A nanobody against the ArsR repressor of Halobacterium salinarum

The starting design is a 124-residue nanobody that sits against the helix-turn-helix domain of ArsR, a putative arsenical resistance operon repressor, mainly through its CDR3 loop. All structures and outcomes here are computed rather than measured, and real binding may differ.

Target: AGGPALEADVGVLSALANETRYKIIRILHIAGEELCVCEFSPLLDVSDSAISHSLSQLTEAGLVTRRKDGKWRKYQTTMRGDALLVALNGSRR

Starting design: QVQLVESGGGLVQAGGSLRLSCAASGFKSRYAVIAWFRRAPGKEREFVAAISLEDDSTYYTDSVKGRFTISRDHAKNTVSLQMNSLRPEDTAVYYCARRLFTPGVDRAEYYSYWGQGTRVTVSA

A model of the two together, with the target as the first chain:
């Protein structure tokens, strides 16, 4: 009852276990709509390349989706990403 | 999708006034910021003014303070730029742009949605 599901769940939790990645997905969750890398830059102390890399990692984990809109890449949370954040917020004290 | 359509540009004599409008559609977030930028021939985009849709806070570049007023019409979902005491150096294509959140509000590179622009020409 574990194999692939356990591995997938561990992958998801590992993607969240980083300050920058967690900040990024929280910002997307709060925004409630798509953002580009450019919109994270004034909110975070990290380079645009670090933001882009973090978004790729979150995308690979199924927590964020990416869509091309002209020359822009836009990102938003998946239902799973939102649900995990709701669980963390709701289970806190 | 978010769409931004500017209107109200034209030719006006120095000392005159114009009112630009930006019709914004398709945005959902209360954290949206709508801004006006302008580009004169041979120059980079310059920040003019912005309004936060969350709390109606306004921001202006120094060269337009006291002459330009940014406002929004909550019922029509439009943002307007009232431009008074116009000068020839205000001649530019004016663009409406949209982003989320306010840090770095005057930086064009932080805006991911842009209108097509409306031309303003101020004659001496």
């Amino acid at each position: 009852a574990g194999g692939p599901a356990l591995e997938a769940d561990v992958g998801v939790l590992s993607a969240l276990a980083n300050e920058t990645r967690y900040k990024i997905i929280r910002i997307l969750h709060i925004a409630g709509e798509e953002l580009c890398v450019c919109e994270f830059s004034p909110l975070l102390d990290v380079s645009d390349s670090a933001i882009s890399h973090s978004l790729s990692q979150l995308t690979e984990a199924g927590l964020v989706t990416r869509r091309k809109d002209g020359k822009w890449r836009k990102y938003q949370t998946t239902m799973r990403g939102d649900a995990l954040l709701v669980a963390l917020n709701g289970s806190r004290r | 999708q978010v769409q931004l359509v500017e209107s109200g540009g034209g030719l006006v004599q120095a000392g005159g006034s114009l009112r630009l409008s930006c019709a914004a559609s398709g945005f959902k977030s209360r954290y949206a910021v709508i801004a006006w930028f302008r580009r004169a021939p041979g120059k980079e985009r310059e920040f003019v003014a912005a309004i936060s849709l969350e709390d109606d806070s306004t921001y202006y570049t120094d060269s337009v303070k006291g002459r330009f007023t940014i406002s929004r019409d909550h019922a029509k979902n439009t943002v307007s730029l009232q431009m008074n005491s116009l000068r020839p150096e205000d001649t530019a294509v004016y663009y409406c742009a949209r982003r989320l959140f306010t840090p770095g509000v005057d930086r064009a590179e932080y805006y991911s949605y842009w209108g097509q622009g409306t031309r303003v020409t101020v004659s001496a």

Numbering is sequential along each chain, not an antibody scheme. In CDR3, Leu100, Phe101 and Pro103 cover a hydrophobic target patch including Ile27, Ala31, Leu35, Pro42 and Leu43. The binder's Arg98 and, from CDR1, Ser29 engage target Glu33. Each variant mutates the working design, the best binder so far, and is compared with it.

The first variant changes Arg99 to Lys and Ser112 to Ile. The arginine grazes target Glu39 and Pro42; the serine touches target Cys36 and Trp72 and hydrogen bonds to Glu39. This variant gains greatly in predicted affinity and becomes the working design. Lys99 remains peripheral, while Ile112 contacts all three of the serine's partners without the hydrogen bond. Better hydrophobic coverage is a likely reason, though neither mutation is tested alone.

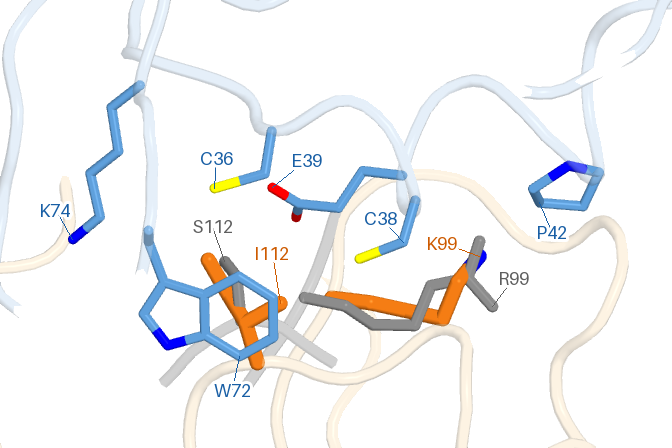
Ser112 to Ile and Arg99 to Lys near target Cys36, Glu39 and Trp72, with old side chains gray, new ones orange and target residues blue. Only one of the repeated predictions is pictured each time, with dashes for its possible hydrogen bonds; some don't hold up in repeat predictions, and the text doesn't count them.

Next come Leu53 to Trp and Asp56 to Gly, at CDR2 positions without lasting target contact, and Pro103 to Ala, against target Pro42 and Leu43. Introducing them raises predicted affinity, and all are kept. Ala103 retains the proline's partners. In this design Lys99 forms a salt bridge with target Glu39, which also hydrogen bonds to the binder's Phe101 backbone. Removing proline may let the loop settle, but CDR2 could contribute.

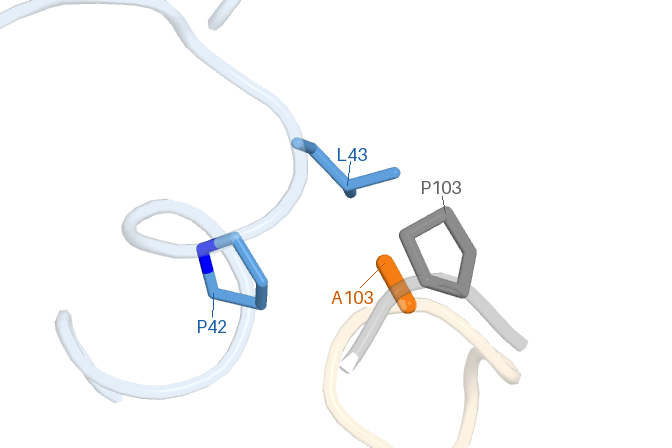
Pro103 to Ala beside target Pro42 and Leu43.

Ala103 to Ser, Tyr110 to Ile and Ile112 to Tyr replace residues touching, respectively, target Pro42 and Leu43; Cys38, Ser41 and Pro42; and Cys36 and Trp72. With these mutations, predicted affinity falls. Ser103 and Tyr112 add hydrogen bonds, but Ile110 reaches only target Cys38, and Phe101 loses its backbone bond. The new bonds apparently fail to repay these losses.

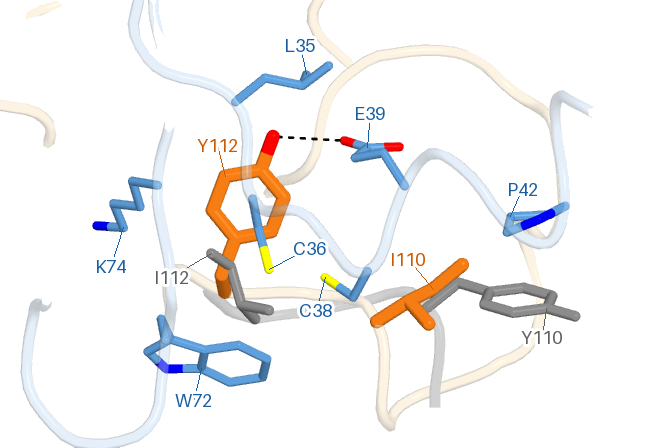
Ile112 to Tyr and Tyr110 to Ile near target Cys36, Cys38, Pro42 and Trp72.

Lys99 to Arg and Ile112 to Ser restore starting residues at the salt bridge to target Glu39 and the contact with Cys36 and Trp72. This binder is predicted to underperform the working design by far. Ser112 regains its hydrogen bond, but the bridge and the Phe101 backbone bond disappear. Arginine keeps the charge, so geometry probably matters too.

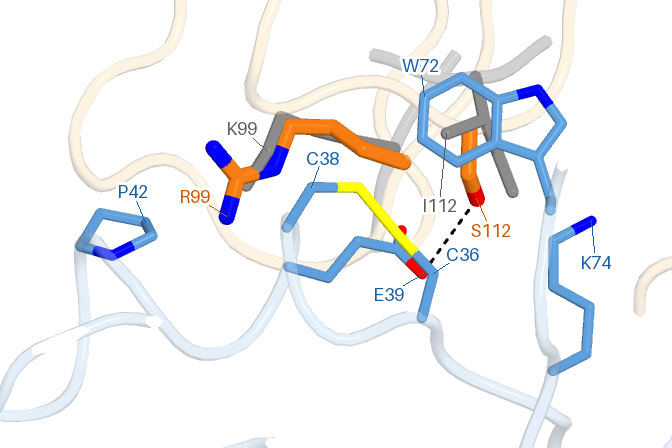
Ile112 to Ser and Lys99 to Arg near target Cys36, Glu39 and Trp72.

Leu100 to Val shortens a residue that touches target Ala31, Glu33 and Leu35 and bonds through its backbone to Glu39. Relative to the working design, it makes a slightly better predicted binder and is carried forward. Valine keeps those contacts and also nestles against target Glu39, while Phe101 trades packing against that glutamate for target Ile30. The smaller, branched side chain may seat the loop more snugly.

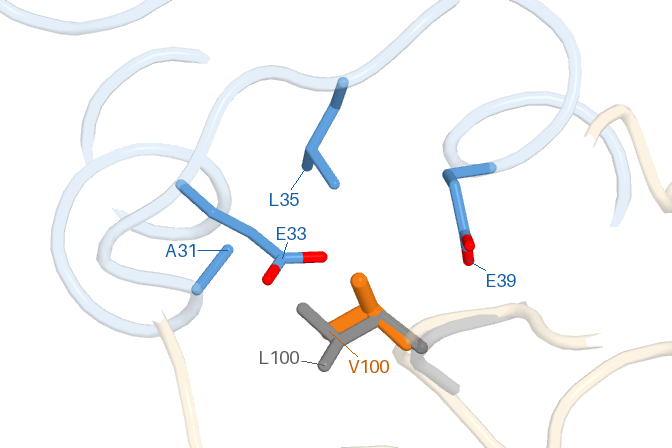
Leu100 to Val among target Ala31, Glu33, Leu35 and Glu39.

Val100 to Asn alters that same site, together with Phe27 to Arg, which grazes target Glu33, and Tyr110 to Trp, against target Cys38 and Pro42. Once these are made, the binder is expected to grip far more loosely. No reliable arrangement emerges, so contacts cannot explain the loss, although polar asparagine may suit the hydrophobic patch poorly.

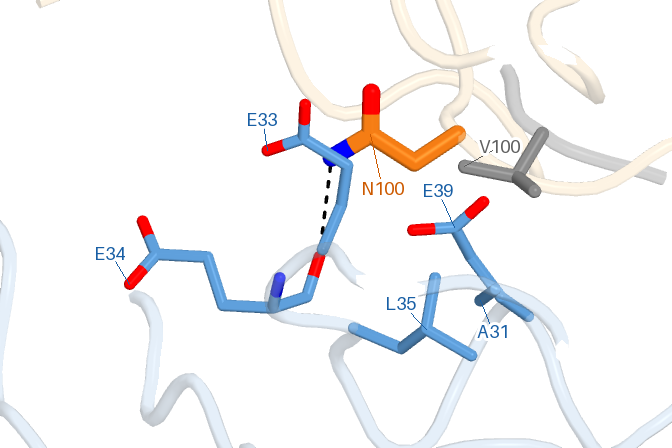
Val100 to Asn with target Ala31, Glu33, Leu35 and Glu39.

Phe101 to Trp enlarges the ring lying against target Ile27, Ile30, Ala31 and Leu43. The variant loses much of its predicted affinity. Tryptophan keeps these neighbors and adds target Leu35, but its backbone bond and the Lys99 bridge, both to target Glu39, vanish. The larger ring probably displaces the loop.

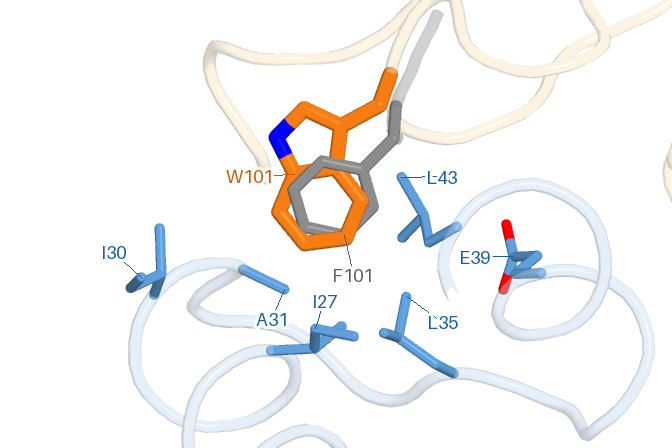
Phe101 to Trp among target Ile27, Ile30, Leu35 and Leu43.

Lys28 to His and Glu109 to Ile affect marginal contacts, the first with target Gly32 and Glu33, the second with Cys38. Introducing them sharply lowers predicted affinity. The binder cannot be placed with confidence, and the light original contacts do not explain why.

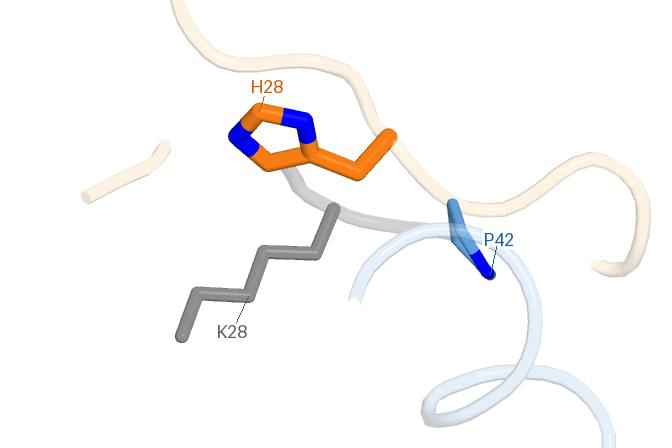
Lys28 to His with target Pro42, the old binder overlaid on the new pose.

Ser29 to Tyr replaces a residue hydrogen bonded to target Ala31 and Glu33, while Phe101 to Met and Ala103 to Trp change two that cover the hydrophobic patch. With all three, computed affinity falls steeply. There is no dependable structure to inspect, but crowding at two formerly small positions is plausible.

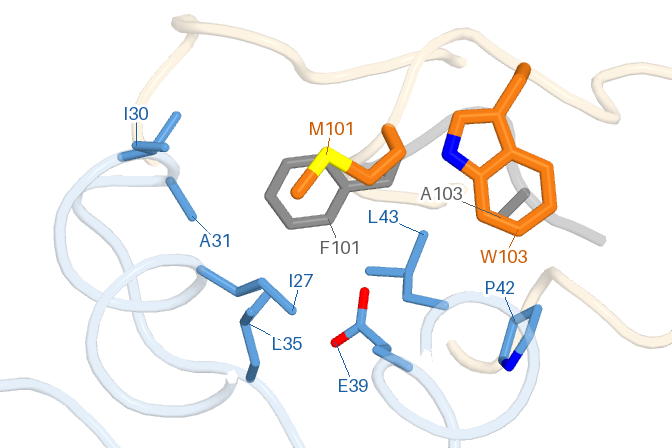
Phe101 to Met and Ala103 to Trp with target Ile27, Ile30, Pro42 and Leu43.

Another variant combines Lys28 to His's alternative, Lys28 to Arg, at the interface edge, with Arg98 to His, at the salt bridge to target Glu33, and Val100 to His, on the patch. It is predicted to fall far short of the working design. Arg28 bonds through its backbone to target Glu33 and His100 adds a bond to target Glu39, but His98 disengages and His100 leaves target Ala31 and Glu33. The Lys99 bridge also breaks, and losing both salt bridges probably outweighs the additions.

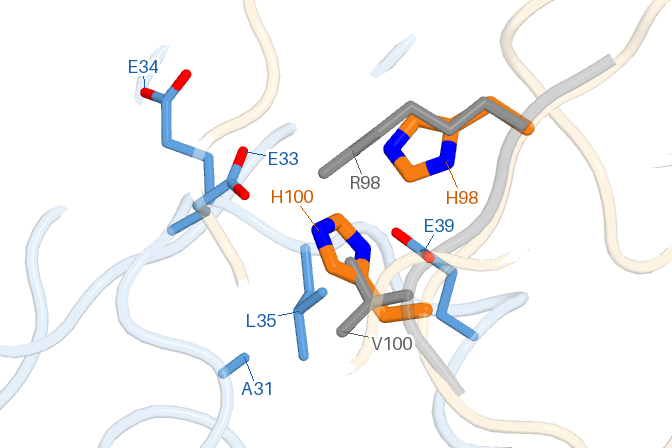
Val100 to His and Arg98 to His near target Glu33, Leu35 and Glu39.

Lys28 to Tyr changes the edge again, alongside Tyr113 to His, where tyrosine hydrogen bonds to target Lys74. The pair makes a poorer predicted binder. Tyr28 finds no stable partner and His113 only brushes the lysine, perhaps because histidine is too short to keep the bond.

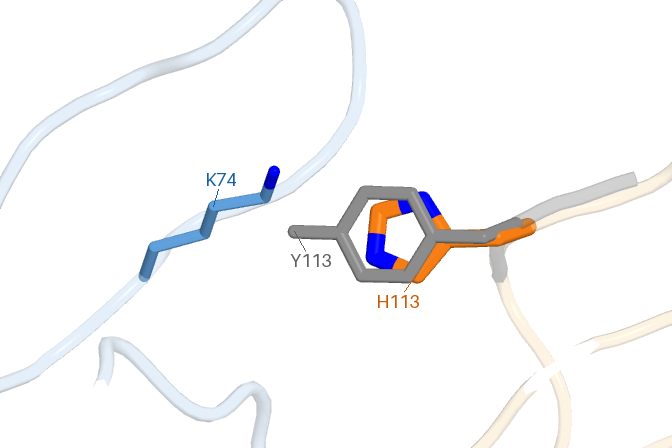
Tyr113 to His beside target Lys74.

Ser29 to Lys, Phe101 to Tyr and Ile112 to His alter the bonds to target Ala31 and Glu33, the patch contact, and the contact with target Cys36 and Trp72. Once they are made, the modelled grip is much looser. Lys29 touches only target Gly32, Tyr101 bonds to the target backbone, and His112 adds target Cys38 and Lys74. Losing the serine's bonds and putting polar groups on hydrophobic surfaces may both be costly.

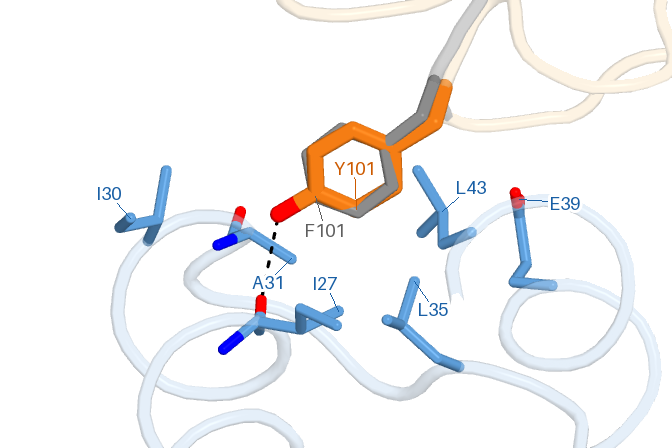
Phe101 to Tyr among target Ile27, Ala31, Leu35 and Leu43.

Glu54 to Lys changes a residue with no regular contact, Lys99 to Ala the partner of target Glu39, and Ile112 to Ser the neighbor of target Cys36 and Trp72. This variant loses heavily in predicted affinity. Its placement is uncertain, though removing a salt bridge and a hydrophobic contact together could account for the result.

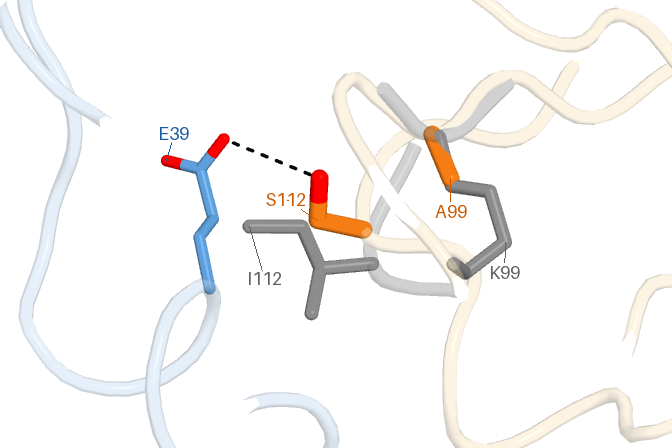
Ile112 to Ser and Lys99 to Ala with target Glu39, the old binder overlaid on the new pose.

Val100 to Leu and Ala103 to Pro return two residues on the patch to their starting identities. Introducing them lowers predicted affinity. Their hydrophobic contacts largely persist, but target Glu39 loses its salt bridge and both bonds to the binder backbone. This suggests that these positions help shape the loop.

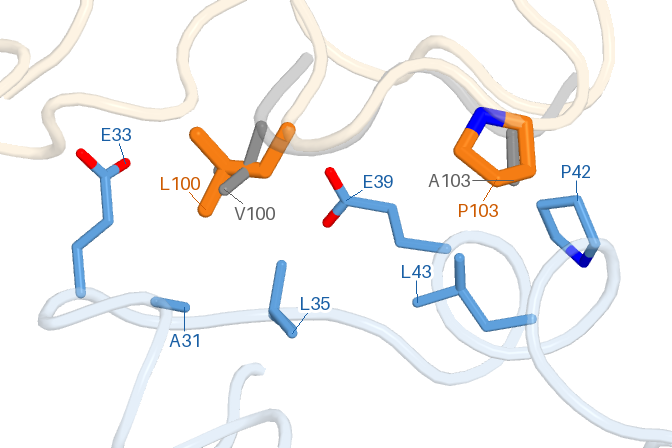
Val100 to Leu and Ala103 to Pro near target Leu35, Glu39, Pro42 and Leu43.

Phe101 to Ser removes the ring touching target Ile27, Ile30, Ala31 and Leu43. With this mutation alone, predicted affinity drops greatly. No trustworthy complex results; serine is presumably too small and polar to cover the patch.

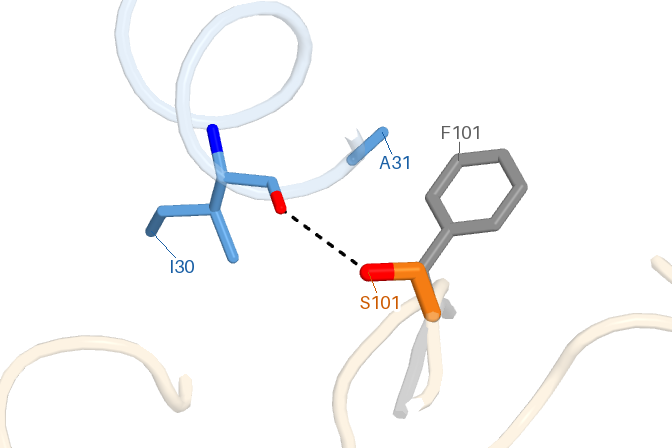
Phe101 to Ser with target Ile30 and Ala31, the old binder overlaid on the new pose.

Ser29 to Met replaces the hydroxyl bonded to the backbone of target Ala31, at a residue whose own backbone bonds to Glu33. This binder is predicted to underperform the working design by a wide margin. Met29 makes no lasting contact, and the Lys99 bridge is lost too, suggesting that the small serine helps position the wider interface.

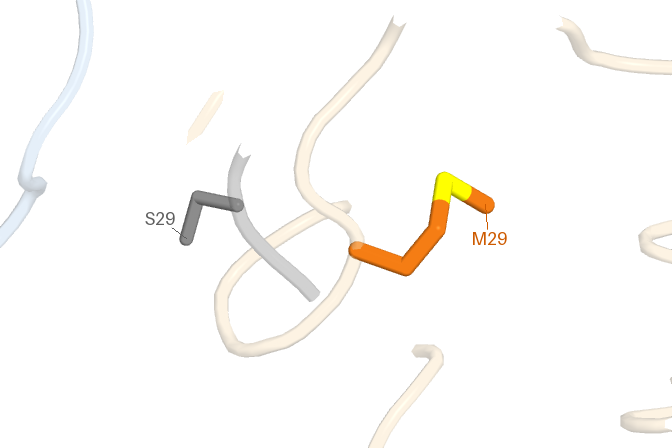
Ser29 to Met, the old binder overlaid on the new pose.

The best design overall carries Leu53 to Trp, Asp56 to Gly, Arg99 to Lys, Leu100 to Val, Pro103 to Ala and Ser112 to Ile, and is predicted to bind far better than the start.

Final design: QVQLVESGGGLVQAGGSLRLSCAASGFKSRYAVIAWFRRAPGKEREFVAAISWEDGSTYYTDSVKGRFTISRDHAKNTVSLQMNSLRPEDTAVYYCARKVFTAGVDRAEYYIYWGQGTRVTVSA

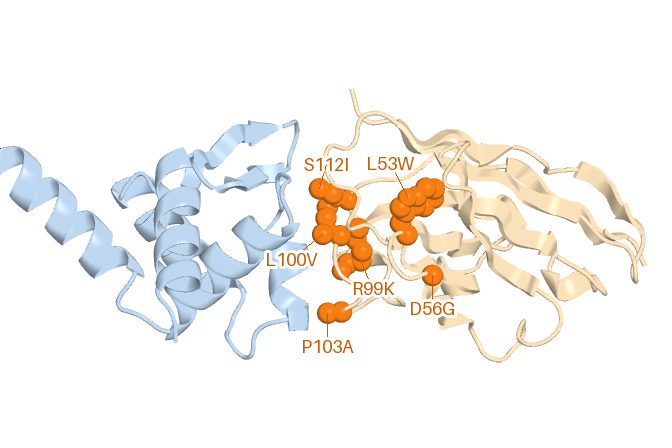
The final complex, with the target pale blue, the binder pale orange and side chains that differ from the start as orange spheres.

For this target, the predictions favor a closely fitted hydrophobic center: phenylalanine at binder position 101, flanked by compact Val100 and Ala103. Around it, they favor Arg98 and Lys99 paired with target Glu33 and Glu39, and a small, hydrogen bonding Ser29. Ile112 against target Cys36 and Trp72, Tyr110 against target Cys38 and Pro42, and Tyr113 bonded to target Lys74 complete the interface, though only positions 29, 100 and 101 are tested singly. The predictions argue against bulk at 29, a larger ring or small polar residue at 101, and added contacts that come at the expense of the bonds to target Glu39.